User: The target is a zinc finger DksA/TraR C4-type domain-containing protein from Campylobacterota.

Target sequence: MTKEEKETIRKKIEEDIETLKEQISTLEEKVKPISPDCSLGRLTRLEAMGEQHVNNKILDESKVRLTRLQNALLRIDKPMFGICIECEEEIGTGRMSVRPESVRCVECANNAQGV

Starting minibinder: SLKMRKLRSIMKVYRIYKKFLEENKEVDEIAKRVYQIVKDLLKYVAEGDDKKIREALDEAKKYAKIDEEAKLTHDALMRILYGQ

Co-folded model of the target and the binder:
Amino acid sequence: MTKEEKETIRKKIEEDIETLKEQISTLEEKVKPISPDCSLGRLTRLEAMGEQHVNNKILDESKVRLTRLQNALLRIDKPMFGICIECEEEIGTGRMSVRPESVRCVECANNAQGV
Amino acid sequence: SLKMRKLRSIMKVYRIYKKFLEENKEVDEIAKRVYQIVKDLLKYVAEGDDKKIREALDEAKKYAKIDEEAKLTHDALMRILYGQ
């Protein structure tokens, strides 16, 4: 990974972190408990609870990705950044440009089912 | 041979650290210590000195407890040497 490629990836990480923080903040407002003062009927309340469940799942997944991005930012100036933790080969620049939080190359990620 | 495969894999880790230290003016002390451990491991594995191999891995583990990158490196070395 060249110095220029690393700085492009650092910028991507920083941008994705800020975007994700905004998305998490929005999701946190959507998952707040439904008010007991709501005059809506029981069925409408069940529909709102269903949306809350979906938003909670998205929120959890977003928080996991945020943690991975923050860890990537801590590691970007370390020797093993951009190296697959399974096979010790370089992770492809294309994969790092899209998912800079990656710790596995495409091959090893497919074998380990994505983690 | 199995020994030669282990040496080639450890050499990859060594070259990664060596290149990083050459390209960066300021490198944290843990990364410098891990670099030396990996360098020493090349010698110990080539000699077949199992006691020194284990001692070097135990020292790397100390840094792995306090540094995430050292942990990734320690785990890679354990996988290379013992399949763990």
């Amino acid at each position: 990974m060249t110095k220029e490629e690393k700085e492009t990836i650092r910028k991507k990480i920083e941008e994705d972190i800020e975007t994700l923080k905004e998305q998490i903040s929005t999701l946190e407002e959507k998952v707040k408990p439904i008010s007991p003062d709501c005059s809506l009927g029981r069925l409408t309340r069940l529909e709102a609870m269903g949306e809350q469940h979906v938003n909670n799942k998205i929120l959890d997944e977003s928080k996991v990705r945020l943690t991975r991005l923050q860890n990537a930012l801590l590691r970007i100036d370390k020797p093993m950044f951009g190296i697959c933790i399974e096979c010790e080969e370089e992770i492809g620049t294309g994969r790092m440009s899209v998912r800079p939080e990656s710790v596995r190359c495409v091959e090893c990620a497919n074998n380990a089912q994505g983690v | 041979s199995l020994k030669m495969r282990k040496l080639r894999s450890i050499m990859k880790v060594y070259r990664i650290y060596k290149k990083f230290l050459e390209e960066n003016k300021e490198v944290d002390e843990i990364a410098k210590r891990v670099y030396q451990i990996v360098k020493d491991l090349l010698k110990y594995v080539a000699e077949g000195d199992d006691k020194k191999i284990r001692e070097a891995l135990d020292e790397a583990k100390k840094y792995a407890k306090i540094d995430e990158e050292a942990k990734l490196t320690h785990d890679a070395l354990m996988r290379i040497l013992y399949g763990q």

All structures and binding outcomes here are predictions, with no experiment behind them.

The first mutant is K12T+Y17L, in binder helix 1. K12 forms a salt bridge with target E89, and Y17 rests against target P79 and M80. What happens?

Model: By the model, it is far less likely to bind, and it has no reliable placement on the target. Losing a charge pair and an aromatic surface could both matter. The starting design stays.

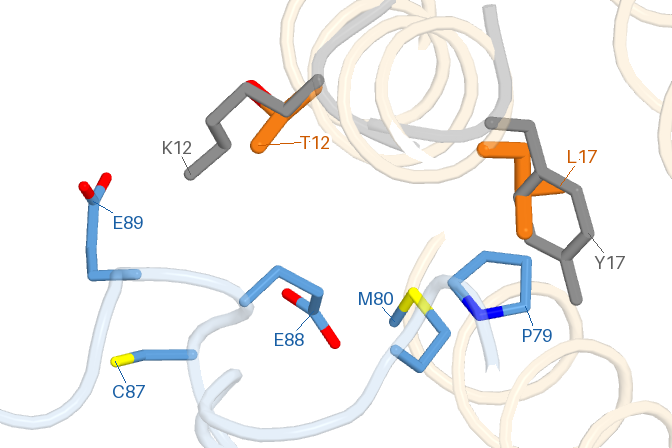
K12T+Y17L laid onto the earlier pose near target P79, M80 and E89, with old side chains gray, new ones orange and target residues blue. Here and below, any dashes link polar atoms that lie close in one sampled model; the text follows the consensus of the predictions, so the two can differ.

User: What about F20L+L72F? F20 in helix 1 lies against target loop residues D77, K78 and P79, while L72 in helix 4 touches target R75 and I85.

Model: Predicted binding becomes much less likely, so neither edit is kept. No trustworthy pose emerges. Leucine may cover the loop less well than a ring, but the two edits cannot be separated here.

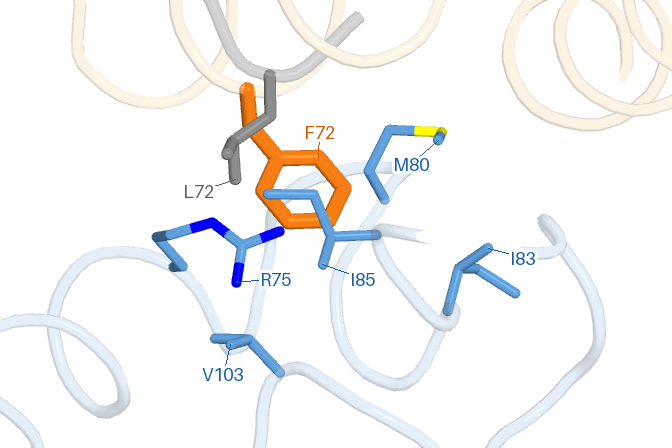
L72F beside target R75, M80, I83, I85 and V103.

User: V34I+Y63L changes helices 2 and 3, where neither residue has a steady target contact. Does it matter?

Model: The modelled chance of binding is about the same. The new residues also stay off the target, which probably explains it. They are not carried forward.

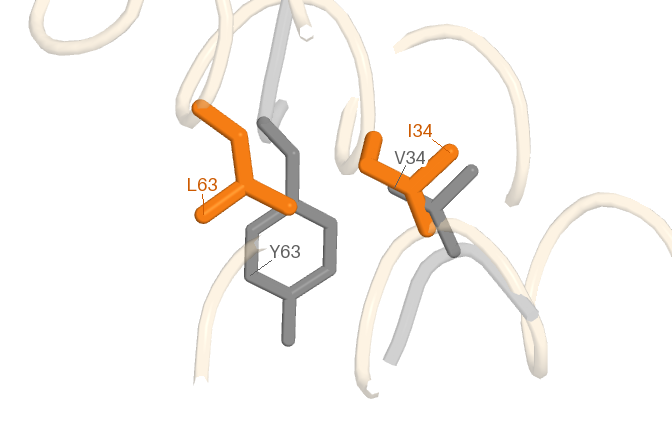
V34I+Y63L, with no target residue close enough to draw.

User: And L72T+R79Y, in helix 4? L72 touches target R75 and I85, and R79 hydrogen-bonds to the backbone of that I85.

Model: This mutant is less likely to bind, by the model, and is dropped. Its placement is uncertain. Threonine offers less nonpolar surface, and tyrosine may not reproduce arginine's backbone bond.

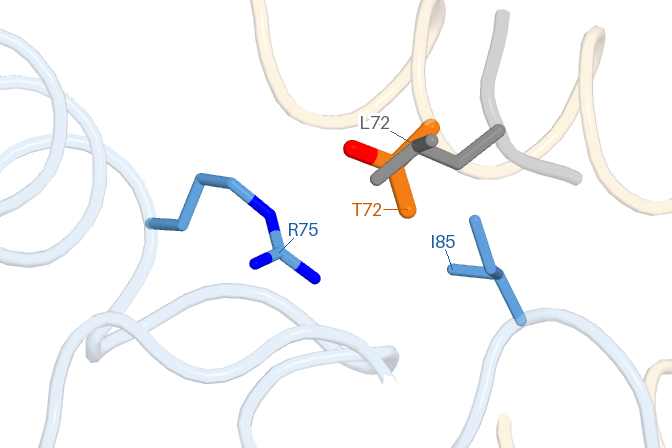
L72T with target R75 and I85.

User: A76 in helix 4 only grazes target E88. What does A76V do?

Model: It makes binding far more likely in the model, giving the best design so far. V76 sits against target I85, and binder L72 gains contact with target M80. The larger, branched side chain probably fills a gap beside this hydrophobic patch.

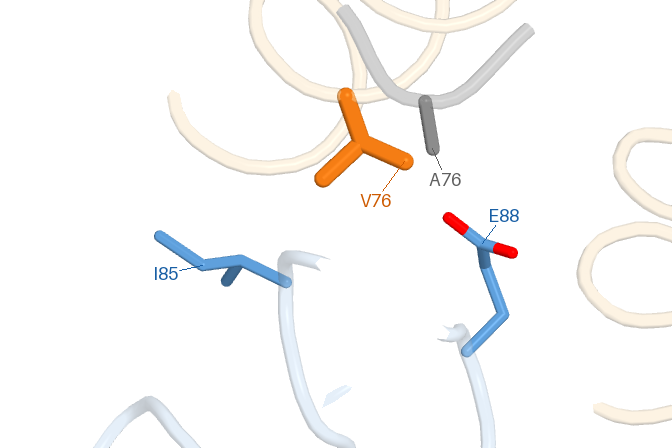
A76V near target I85 and E88.

User: With V76 in place, how does Y17L+F20D+R79K fare? Y17 and F20 together cover target D77 through M80. R79 bonds to the backbone of target I85 and E86 and pairs with E88.

Model: The prediction is that it is far less likely to bind, so it is set aside. There is no dependable pose to inspect, but removing both rings and adding a carboxylate near target D77 plausibly spoils the fit to the loop.

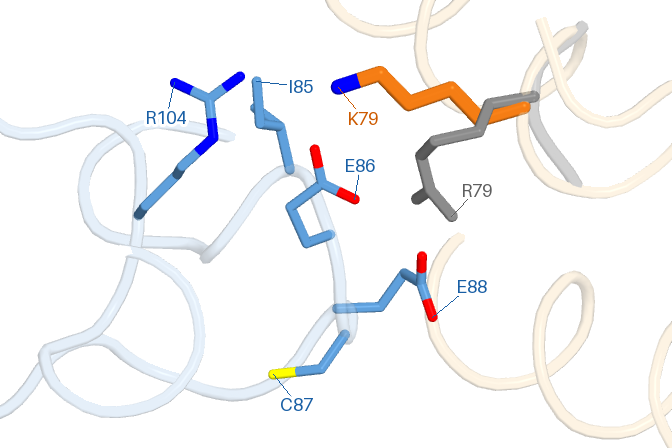
R79K laid onto the earlier pose, near target I85, E86 and E88.

User: Consider D67F+E69K+L72F. D67, in a binder loop, pairs with target K78. E69 in helix 4 touches target R75, K78 and M80 and bonds to M80's backbone. L72 meets target R75, M80 and I85.

Model: Binding is much less likely, by the model, with no convincing arrangement, and the edits are discarded. Replacing two acids, one with lysine, probably clashes with the positive charge of target R75 and K78.

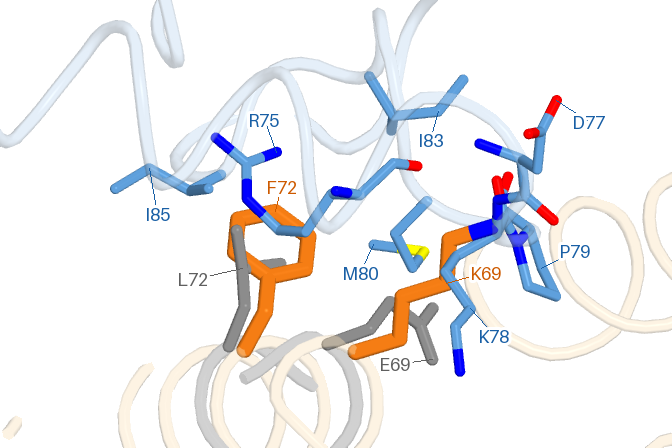
E69K+L72F laid onto the earlier pose, by target R75, K78, M80 and I85.

User: What of I16H+A31T+R79K? I16 in helix 1 touches target P79, M80 and I83, and A31 in helix 2 touches target P79. R79 engages target I85, E86 and E88.

Model: The model finds this mutant more likely to bind, and it becomes the best design so far. H16 keeps contact with target M80 and I83 and adds a hydrogen bond to E88's backbone. T31 still meets target P79, while K79 holds E86 and E88 but loses the I85 bond. Binder V13 now reaches target M80, and binder E69 pairs with R75. The new backbone bond may help, though no edit is tested alone.

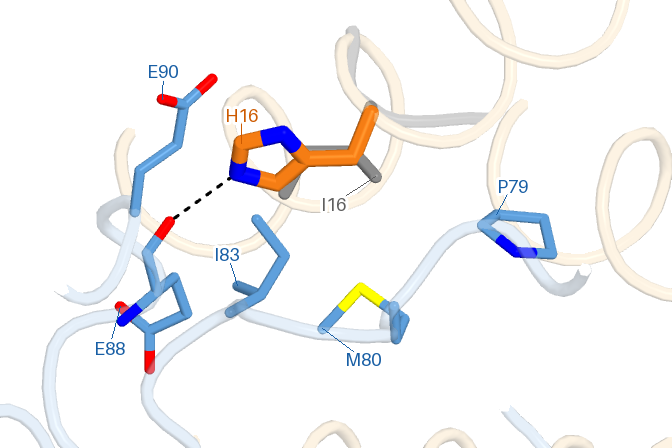
I16H among target P79, M80, I83 and E88.

User: Next is S9R+D28W+D67Y. S9 in helix 1 hydrogen-bonds to target E88, and loop residues D28 and D67 both form salt bridges with target K78.

Model: Its computed likelihood of binding falls sharply, so it is not kept. The pose is unresolved, but taking both aspartates away from target K78 is a plausible cause.

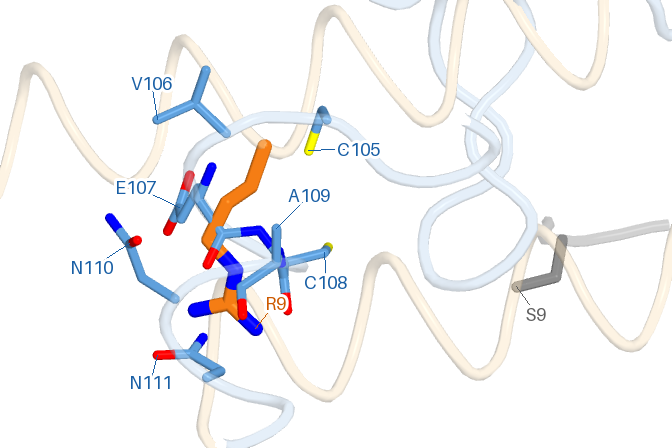
S9R laid onto the earlier pose, with target C105 through N111.

User: K79 touches target E86, bonds to its backbone and pairs with E88. What if K79R restores arginine?

Model: It is about as likely to bind, by the model, and K79 stays. Arginine regains the bond to target I85's backbone without evident benefit. Either long, positive side chain seems adequate, suggesting that the earlier gain comes from I16H, A31T or both.

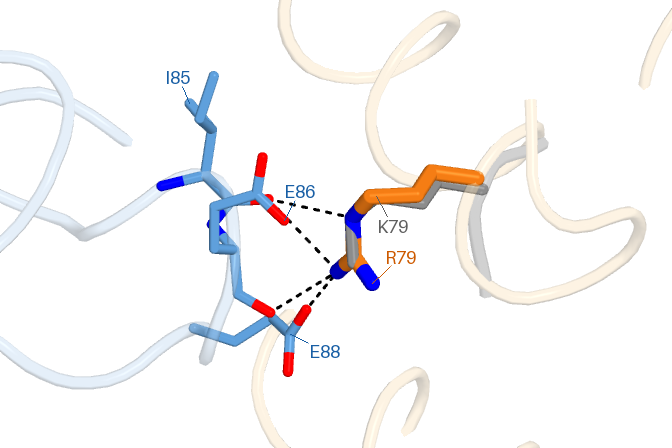
K79R beside target I85, E86 and E88.

User: V13 in helix 1 leans on target M80. How about V13H?

Model: The model rates it far less likely to bind, so valine remains. H13 still touches M80 and hydrogen-bonds to target E88, while binder T31 and K79 gain polar interactions with target K78 and E86. However, binder S9 loses its bond to E88, and binder K12 and L72 lose packing against E89 and M80, respectively. A bulkier, polar ring may unsettle its neighbors more than its new bond repays.

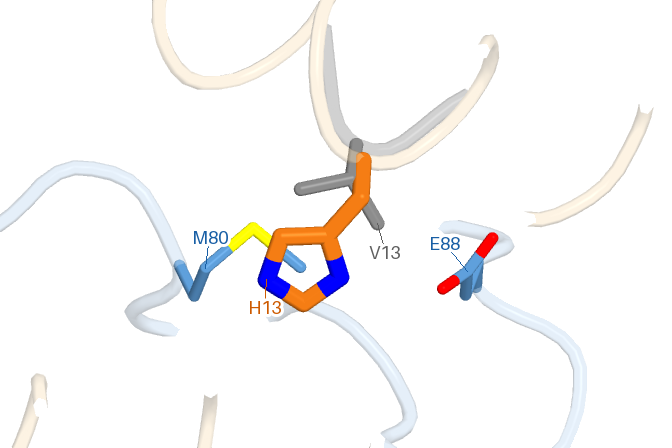
V13H with target M80 and E88.

User: And S9R+H16Y+K51E? S9 bonds to target E88. H16 touches target M80 and I83 and bonds to E88's backbone. K51 in helix 3 has no steady contact.

Model: The predicted chance of binding hardly moves, and the edits are not adopted. R9 pairs with target E88 and bonds to E86's backbone, Y16 reproduces histidine's contacts, and E51 stays clear. Binder K79 gains a salt bridge to target E86, but binder K12 and E69 lose some contacts, so gains and losses may cancel.

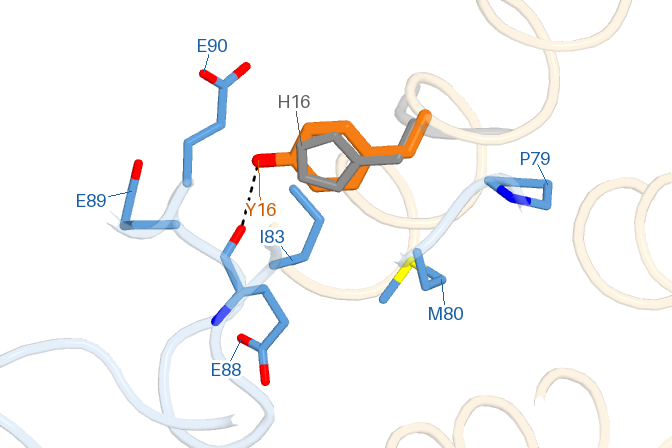
H16Y near target M80, I83 and E88.

User: What about H16D, replacing that same histidine against target M80, I83 and E88?

Model: Binding becomes far less likely in the model, with no credible pose, so H16 stays. Aspartate is probably too short and polar to cover M80 and I83, and E88 may repel it.

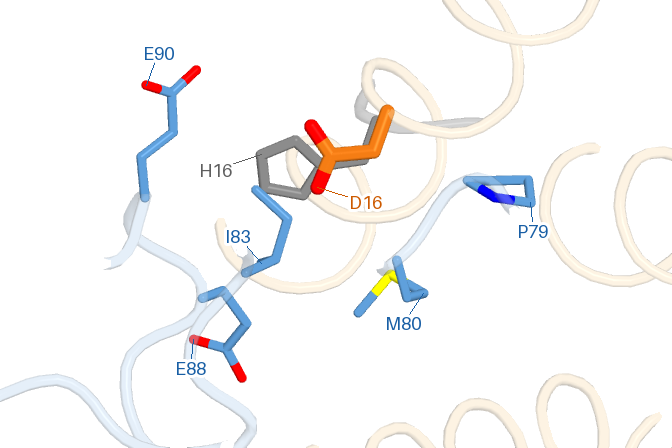
H16D near target M80, I83, E88 and E90.

User: How does F20E+E69W do? F20 covers target D77 through P79. E69 lies along target K78 through M80, pairs with R75 and bonds to M80's backbone.

Model: It is much less likely to bind, by the model, and is left behind. With no settled placement, the cause is uncertain: one edit puts charge where a ring packs, and the other replaces a well-connected acid with bulk.

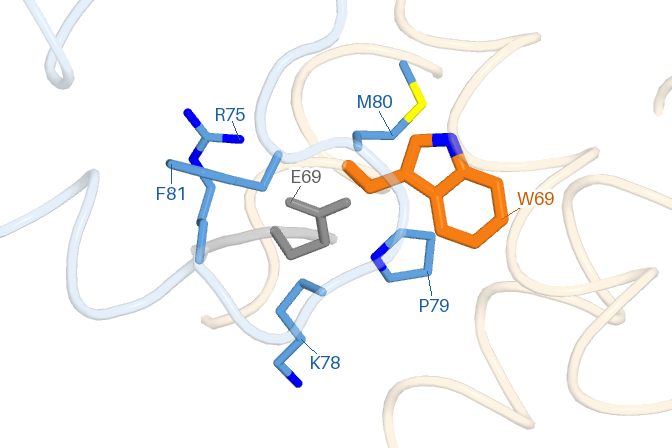
E69W laid onto the earlier pose, beside target R75, K78, P79 and M80.

User: Take H16Y+L72F. H16 contacts target M80, I83 and E88, and L72 contacts target R75, M80 and I85.

Model: This pair is more likely to bind, by the model, and is now the best design so far. Y16 preserves the packing and backbone bond, while F72 keeps leucine's partners and also reaches target V103. Binder K12 gains a salt bridge with target E88 but loses packing against E89, as binder E69 does against R75. Wider hydrophobic coverage by F72 may explain the gain, although it is not isolated. The earlier losses involving L72F probably reflect its companion edits or different surroundings.

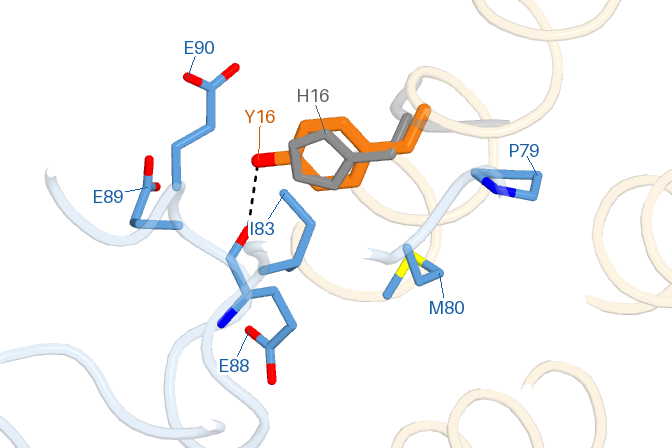
H16Y with target P79, M80, I83 and E88.

User: E68 in helix 4 hydrogen-bonds to target N71 and lies against N71, L74 and R75, all helical residues. What does E68R change?

Model: The modelled likelihood of binding is essentially unchanged, and E68 is retained. Arginine makes the same contacts, so reach may matter more than charge here.

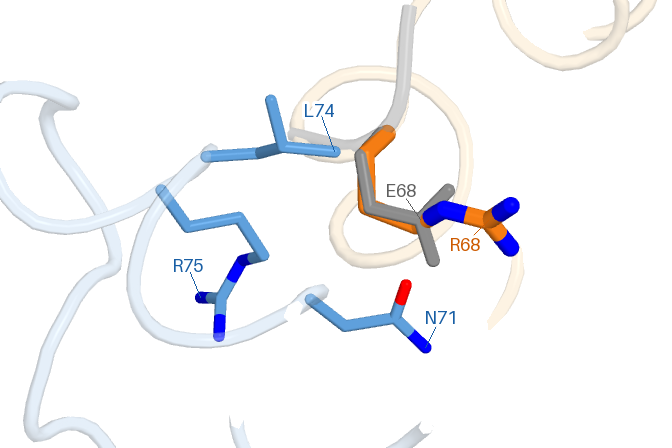
E68R beside target N71, L74 and R75.

User: And F20W, where F20 rests on target D77, K78 and P79?

Model: By the model, binding is about equally likely, so F20 stays. Tryptophan covers the same residues, suggesting that the smaller ring already suffices.

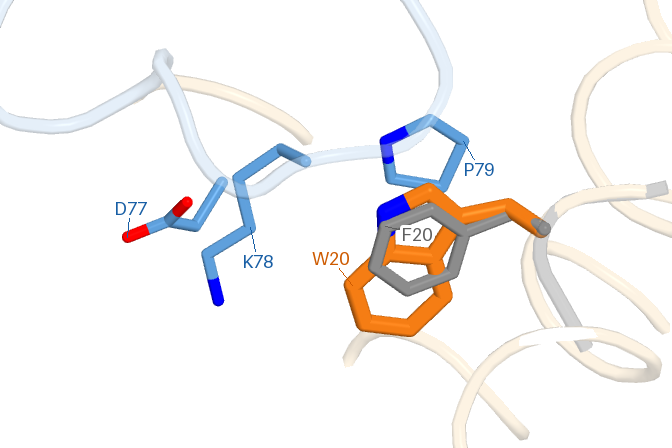
F20W against target D77, K78 and P79.

User: Which design is best overall?

Model: The one carrying I16Y+A31T+L72F+A76V+R79K relative to the start. It is far more likely to bind, by the model, and its interface is confidently predicted.

Final sequence: SLKMRKLRSIMKVYRYYKKFLEENKEVDEITKRVYQIVKDLLKYVAEGDDKKIREALDEAKKYAKIDEEAKFTHDVLMKILYGQ

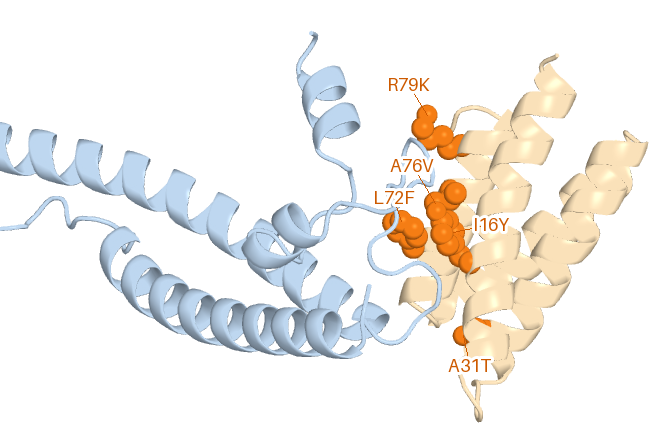
The final complex, with the target pale blue, the binder pale orange and side chains that differ from the start as orange spheres.

User: What does this target want from a binder?

Model: The predictions favor helices 1 and 4 covering the target's nonpolar loop residues P79, M80, I83 and I85. On the binder, that means valine at 76, the clearest single gain, a compact nonpolar residue at 13, and probably aromatics at 17, 20 and 72. Position 16 suits histidine or tyrosine, which can pack while bonding to target E88's backbone.

Around that patch, they favor complementary charges: binder acids at 28, 67 and 69 facing target K78 and R75, and binder K12 plus lysine or arginine at 79 facing target E86, E88 and E89. Much of this rests on combined edits. The predictions argue against histidine at 13 and aspartate at 16 and, less directly, against removing the rings at 17 and 20 or the acids around target K78.